A cysteine lies at the heart of this site, on a short strand whose backbone pairs with a strand of the binder, with aromatic side chains on one flank and a pair of arginines on the other. The target is a DUF4157 domain-containing protein from Bacteroidales, possibly just one domain of it, and the starting design was a 72-residue minibinder. Nothing here was measured: every structure and every effect on binding is a prediction.

Target: MIIKSRLIPDGICLNLFGTYWTRDKSWITDKVINHEKIHTAQQRELLFLPFYLLYLVEWCVKRCFYPSWTEAYYNISFEREAYRYGHDFQYLKRRKHYAWLRYLSDSKA

Starting binder: LHFLAAALAGPLSFRPGMSPEQPERRMQQHITIMRLITELLEALEEGDAEGARRVLEELEDVGDEIDEEAAQ

Predicted complex (target, then binder):
Amino acid sequence: MIIKSRLIPDGICLNLFGTYWTRDKSWITDKVINHEKIHTAQQRELLFLPFYLLYLVEWCVKRCFYPSWTEAYYNISFEREAYRYGHDFQYLKRRKHYAWLRYLSDSKA
Amino acid sequence: LHFLAAALAGPLSFRPGMSPEQPERRMQQHITIMRLITELLEALEEGDAEGARRVLEELEDVGDEIDEEAAQ
């Protein structure tokens, strides 16, 4: 389900509890949706609320190693998994639980 | 309350095809909005109606700025 909101900057799509929030729906393609479905799988296996704590903590930790919040974001393990497989519409059929763990270290991206 | 702020820091996607500097601008806007939402929730929890109104005005101003940039 895609929700339109002015609280989301232009060009951003946010996955909140498996619902997708964006300012403009026109750019939300099947590839973007597949990327967000990977995030829903991450949220489900981490029982939703604990996922958000881990995501925030990792983002803050990565910010210590990268010059901006944006570069830290691209290096969050959850985001690295989602971008790595976002183009593969069959990935979720074969995805193993906690697949994001492989992306905690920057050396294996 | 802190959990709501963490949920707003959840996973996000950028529109494909943006120049490298555009994601940074959009990320800064997102962080500003997350901070303002946190401040709003804190004001509501404390019963500070004037503080809540002030933060809502700031959120509206940020939203108007984003709309103006998108129209360019």

Each variant was built on the best design so far, called the baseline, and compared with it. Residues belong to the binder unless marked as the target's.

## Ser13 to Val

Per the model, Ser13 to Val probably enhanced recognition of the target. On the binder's strand, serine had hydrogen bonded to target His35 and Glu36. Valine kept the backbone pairing with target Cys13 and traded the side-chain bonds for packing against all three residues and target Tyr83. Its branched shape suits a strand and may have filled the space better. This variant became the baseline.

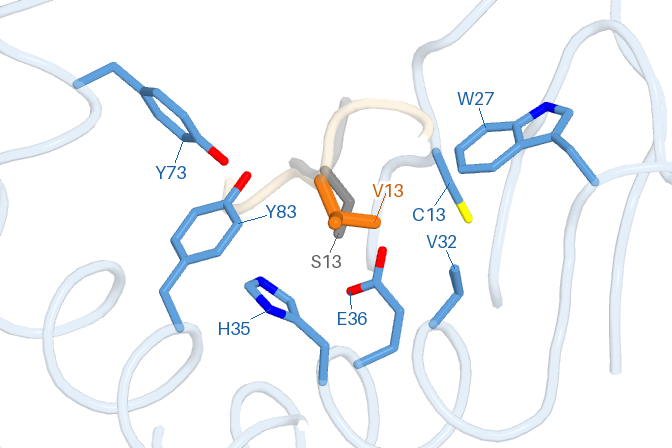
Ser13 to Val beside target Cys13, His35, Glu36 and Tyr83, with the old side chain gray, the new one orange and the target's residues blue. Dashes in these pictures mark polar contacts in a single prediction; the discussion ignores those that don't recur across predictions.

## Leu12 to Phe, Gly63 to Met

The variant pairing Leu12 to Phe with Gly63 to Met was predicted to bind far better. On the strand, Phe12 met the same partners as leucine, packing against target Ile12, Leu14 and Tyr73. In the third helix, Met63 gave up a backbone hydrogen bond to target Arg6 but lay against that residue and target Leu7. Either larger side chain could have buried more nonpolar surface, so the credit could not be divided. Both were carried forward.

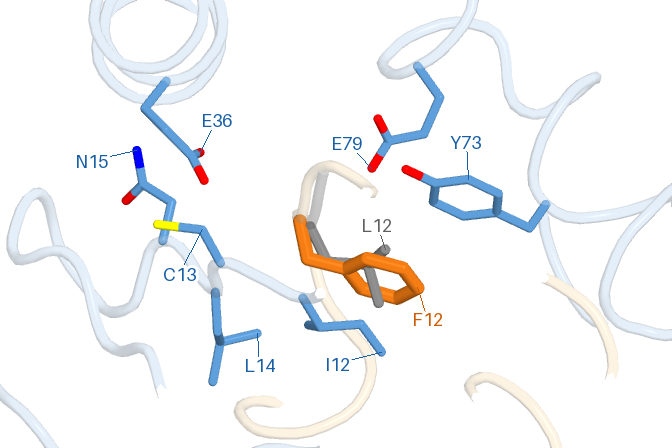
Leu12 to Phe among target Ile12, Leu14, Tyr73 and Glu79.

## His30 to Phe

When it came to His30 to Phe, predicted binding got much worse. Both rings rested on target Pro9 and Ile12 from the second helix, while elsewhere Ala7 and Arg26 lost some packing. These small changes hardly explained so large a drop, though histidine's smaller size or polarity may have mattered. The baseline kept His30.

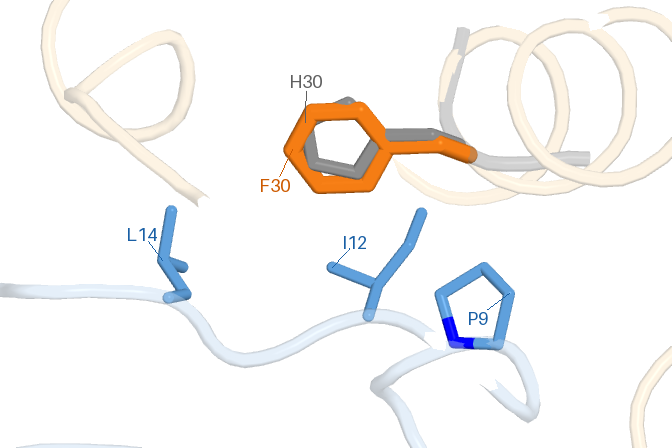
His30 to Phe near target Pro9, Ile12 and Leu14.

## Arg15 to Gly, Met63 to Leu

As for Arg15 to Gly with Met63 to Leu, the binder was expected to hold the target more loosely. In the loop after the strand, glycine retained the backbone bond to target Gly11 but lost arginine's salt bridge with target Asp10 and its packing on target Trp27. Leu63 reproduced methionine's contacts. That made the missing arginine the likelier cause, although it was not tested alone. Neither swap was kept.

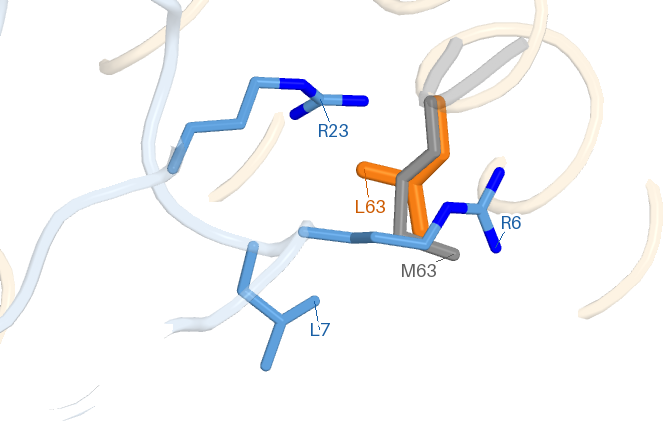
Met63 to Leu beside target Arg6, Leu7 and Arg23.

## Phe12 to Val, Ile66 to Val

According to the model, Phe12 to Val with Ile66 to Val probably impaired recognition severely. Val12 still reached the same nonpolar partners but lost the backbone hydrogen bond to target Glu79. In the third helix, Val66 only grazed target Pro9 and Arg23, where isoleucine had packed. Shortening both side chains plausibly loosened the fit in two places, and the baseline stood.

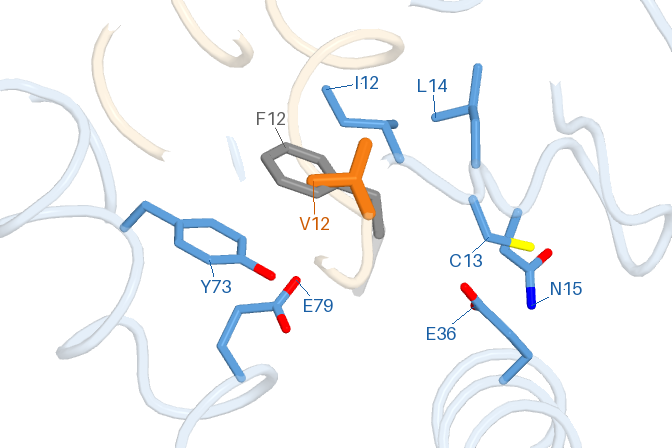
Phe12 to Val among target Ile12, Leu14, Tyr73 and Glu79.

## Met18 to Tyr, Gln29 to Arg

The variant carrying Met18 to Tyr and Gln29 to Arg bound far worse in the prediction. Met18, in a loop, had just brushed target Gly11, and Gln29, in the second helix, had rested on target Pro9. The model could not place the new complex reliably, so there were no contacts to explain the result. Both swaps were dropped.

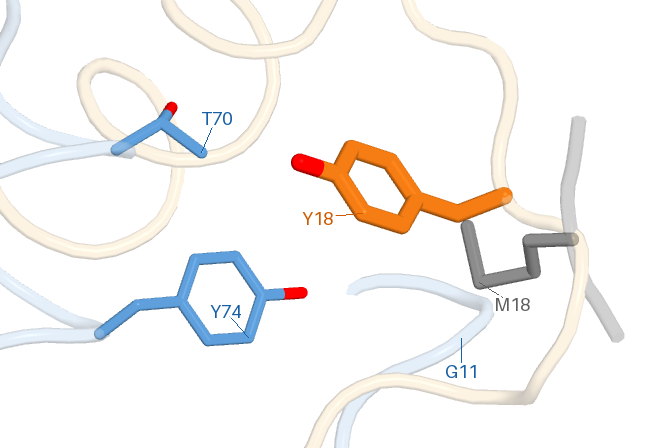
Met18 to Tyr near target Gly11, Thr70 and Tyr74.

## Val13 to Thr, Met27 to Ala

With Val13 to Thr and Met27 to Ala, computed binding fell sharply. Threonine restored hydrogen bonds to target His35 and Glu36 but no longer packed on target Tyr83. From the second helix, Met27 had reached target Trp59, Trp69, Thr70 and Tyr73, whereas alanine made only glancing contact with the target. Emptying that aromatic pocket was a plausible cause, though threonine may have contributed. The baseline was unchanged.

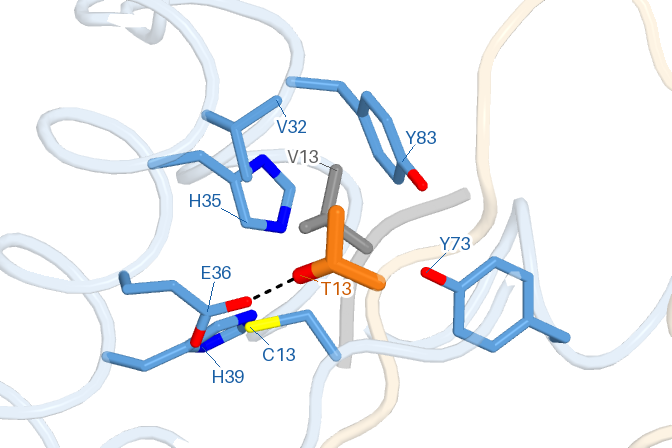
Val13 to Thr beside target Cys13, His35, Glu36 and Tyr83.

## Leu1 to Ile, Ala7 to Leu

Regarding Leu1 to Ile with Ala7 to Leu, the binder was predicted to hold the target about as tightly as the baseline. Position 1 made no lasting contact with either side chain. In the first helix, leucine kept Ala7's packing on target Tyr52 and added target Phe17, while Glu60 lost its salt bridge with target Arg6. The extra packing brought no evident net gain, and neither swap was adopted.

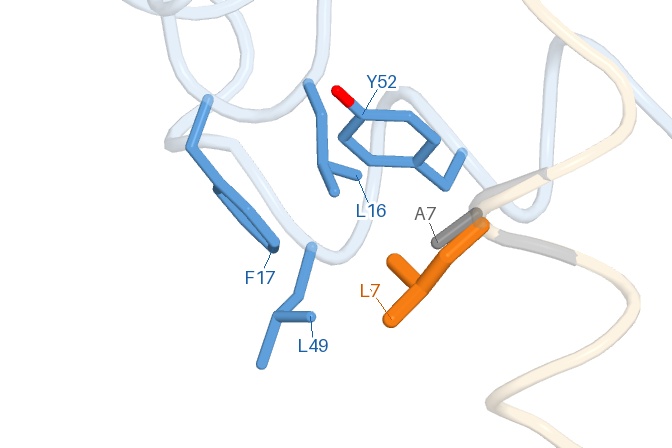
Ala7 to Leu near target Phe17, Leu49 and Tyr52.

## Leu8 to Tyr, Pro23 to Lys

Per the model, Leu8 to Tyr with Pro23 to Lys probably improved recognition. Both original residues had been on the fringe of the interface. In the first helix, Tyr8 now hydrogen bonded to the backbone of target Leu7, and in the second, Lys23 packed against and hydrogen bonded to target Tyr74. Phe3 also settled onto target Phe17, Leu49 and Tyr52. Longer side chains with polar tips apparently reached partners the old ones could not. The pair entered the baseline together.

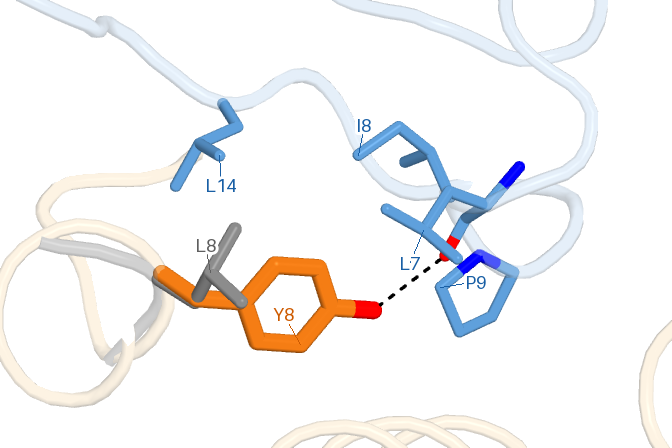
Leu8 to Tyr near target Leu7, Ile8, Pro9 and Leu14.

## Pro11 to Asp, Met63 to Glu

The variant with Pro11 to Asp and Met63 to Glu was expected to bind far worse. Just before the strand, Pro11 had nestled against target His39, Phe51, Tyr52 and Tyr55. Aspartate gained a hydrogen bond to target Gln43, but lost target Tyr52 and brought its negative charge close to target Glu36. Glu63 added a salt bridge with target Arg6. A charge in the aromatic pocket may have outweighed these new bonds. Both swaps were discarded.

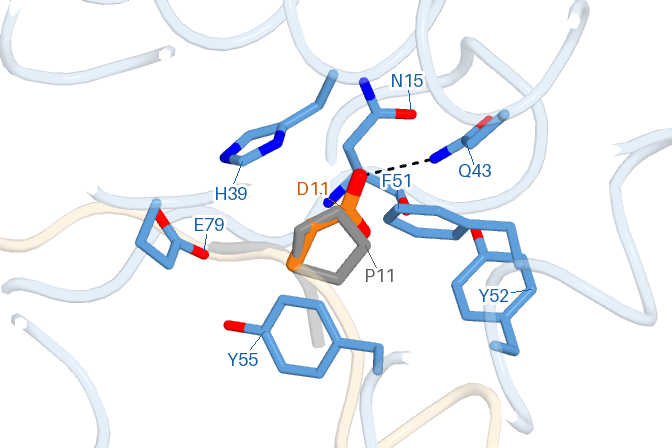
Pro11 to Asp among target His39, Gln43, Phe51, Tyr52 and Tyr55.

## Phe12 to Ser, Val13 to Ile

When it came to Phe12 to Ser with Val13 to Ile, modelled binding got much worse. Ser12 formed new hydrogen bonds, including to target Cys13 and Glu36, but no longer packed on target Ile12 or Tyr73. Ile13 exchanged target Glu36 for target Trp27 and Val32. The strand seemed to have shifted, and its added polar bonds may have been poor compensation for the lost ring. The baseline held.

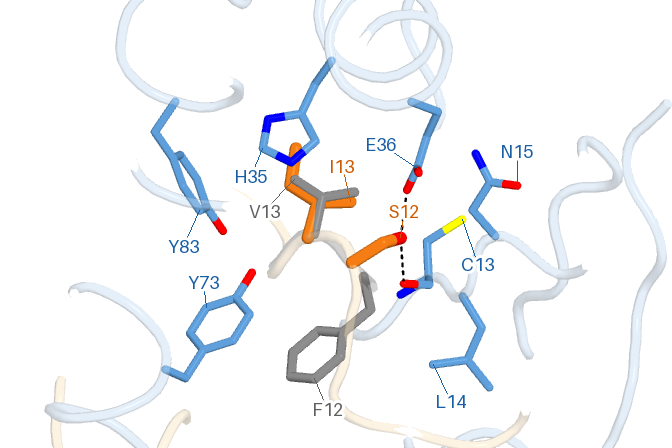
Phe12 to Ser and Val13 to Ile beside target Cys13, Leu14, His35, Glu36 and Tyr73.

## Phe14 to Met

As for Phe14 to Met, predicted binding stayed close to the baseline. At this strand position, methionine kept the packing on target Ile12 and Tyr74 and the backbone bond to target Tyr83, but lost target Tyr73. Arg15's salt bridge and Lys23's hydrogen bond also disappeared. A flexible nonpolar chain seemed an adequate substitute for the ring, but without a gain, Phe14 stayed.

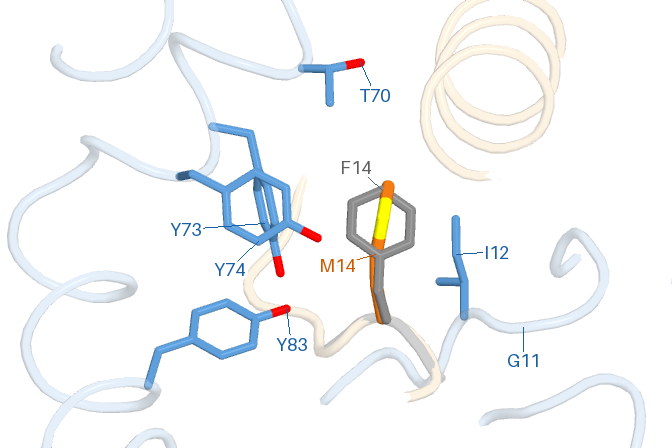
Phe14 to Met among target Ile12, Tyr73, Tyr74 and Tyr83.

## Ala7 to Arg, Pro11 to Val

In the model, Ala7 to Arg with Pro11 to Val probably weakened recognition greatly. Arg7 left target Tyr52 and only skimmed target Leu56, Trp59 and Trp69, while Phe3 lost its packing. Val11 kept all of proline's partners. The first helix may have been displaced, or the loop may have missed proline's rigidity, and the paired swaps could not separate these explanations. Neither was kept.

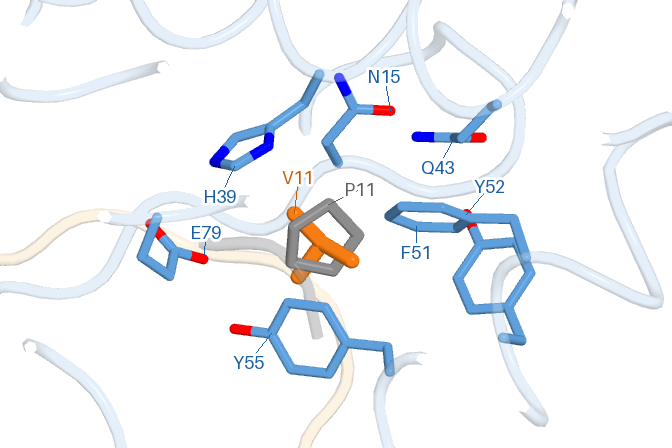
Pro11 to Val among target Asn15, His39, Phe51, Tyr52 and Tyr55.

## Tyr8 to Ala

The Tyr8 to Ala variant probably bound worse, by the model's estimate. Alanine could not make the hydrogen bond to the backbone of target Leu7, and Phe3 again left its nonpolar patch. This single swap supported a contribution from Tyr8 itself, perhaps in positioning the first helix. Tyrosine was retained.

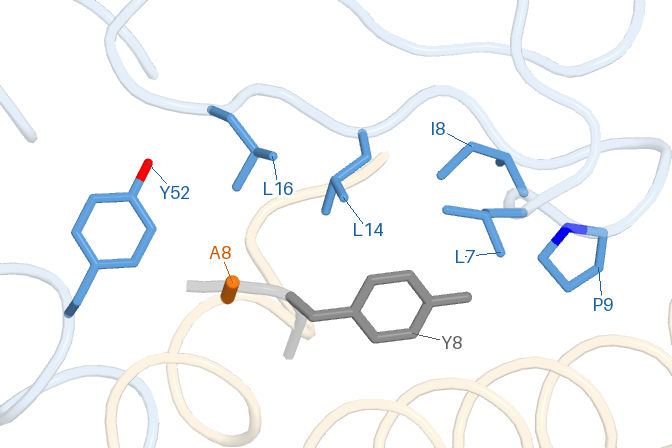
Tyr8 to Ala near target Leu7, Leu14, Leu16 and Tyr52.

## Ile66 to Glu

With Ile66 to Glu, computed binding got worse. Glutamate still lay against target Pro9 and Arg23 and added a salt bridge with that arginine, while Met63 lost its backbone bond to it. The new charge pair may not have repaid the cost of stripping water from a carboxylate next to a proline ring. Ile66 remained.

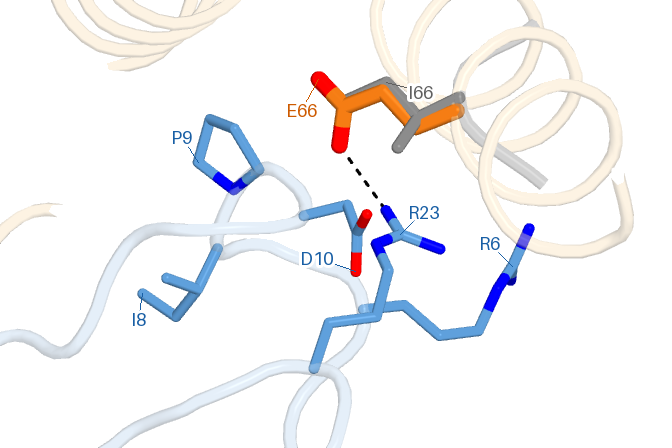
Ile66 to Glu beside target Pro9, Asp10 and Arg23.

## Pro11 to His, Met27 to Gly

Regarding Pro11 to His with Met27 to Gly, the binder was predicted to hold the target much more loosely. His11 stayed among the aromatic rings but lost target His39 and proline's backbone-to-backbone bond with target Asn15. Gly27 all but vacated methionine's pocket, and glycine also tends to destabilize helices. Either swap could have been responsible, and both were set aside.

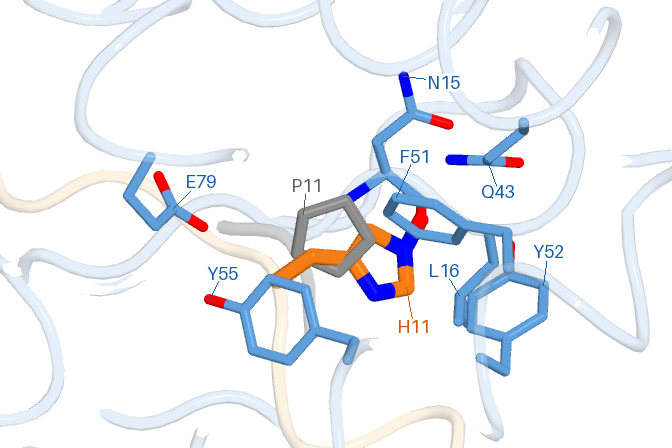
Pro11 to His among target Asn15, Phe51, Tyr52 and Tyr55.

## Ile66 to Met

Per the model, Ile66 to Met probably left recognition intact. Methionine packed on target Pro9 and Arg23 as isoleucine had. Met63 lost the same backbone bond as with Glu66, which suggested that glutamate's penalty came more from its charge than from that bond. The baseline kept isoleucine.

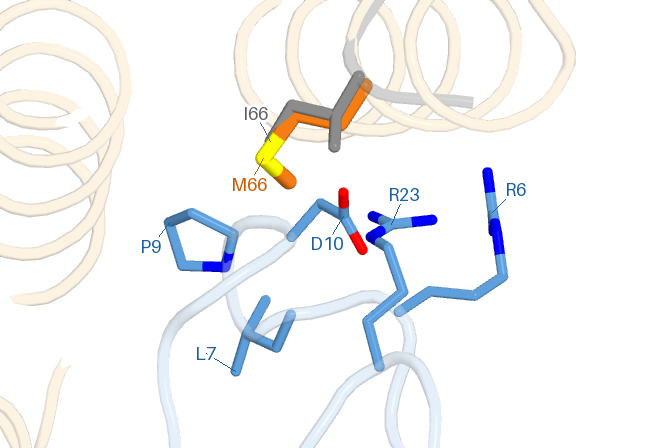
Ile66 to Met beside target Pro9, Asp10 and Arg23.

## What the predictions favor

The best design combined Ser13 to Val, Leu12 to Phe, Gly63 to Met, Leu8 to Tyr and Pro23 to Lys. It was predicted to bind far better than the start, with a confidently modelled interface.

Final binder: LHFLAAAYAGPFVFRPGMSPEQKERRMQQHITIMRLITELLEALEEGDAEGARRVLEELEDVMDEIDEEAAQ

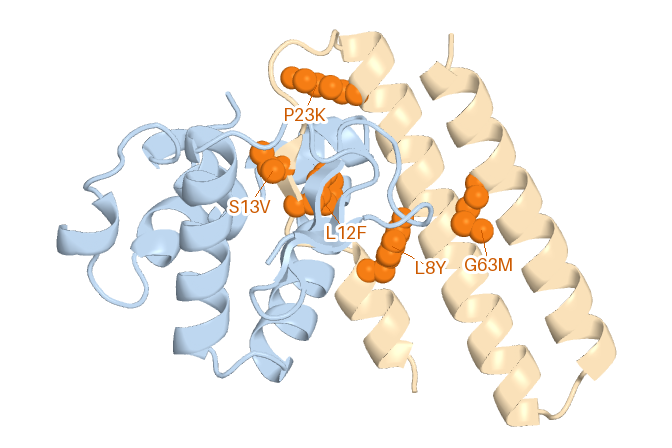
The whole final complex, with the target pale blue, the binder pale orange and side chains that differ from the start as orange spheres.

The predictions favored a strand paired with target Cys13 and lined with nonpolar side chains: a large one at 12, valine at 13, and phenylalanine or methionine at 14. Pro11 and Met27 filled aromatic pockets, and every variant replacing either fared far worse, though always alongside another swap. Tyr8 and His30 were each supported by a single swap. In the third helix, the preferred design had methionine at 63 against target Arg6 and Leu7, and isoleucine or methionine served at 66.

Around this core, the favored design kept Arg15 by target Asp10, Lys23 on target Tyr74, and Glu60, Asp64 and Asp67 facing the target's arginines. The predictions argued against phenylalanine at 30, alanine at 8 and glutamate at 66 and, less directly, against shrinking 12 or 27 or putting a charge at 11. On this target, an extra hydrogen bond or salt bridge was generally a poor predicted trade for snug nonpolar packing.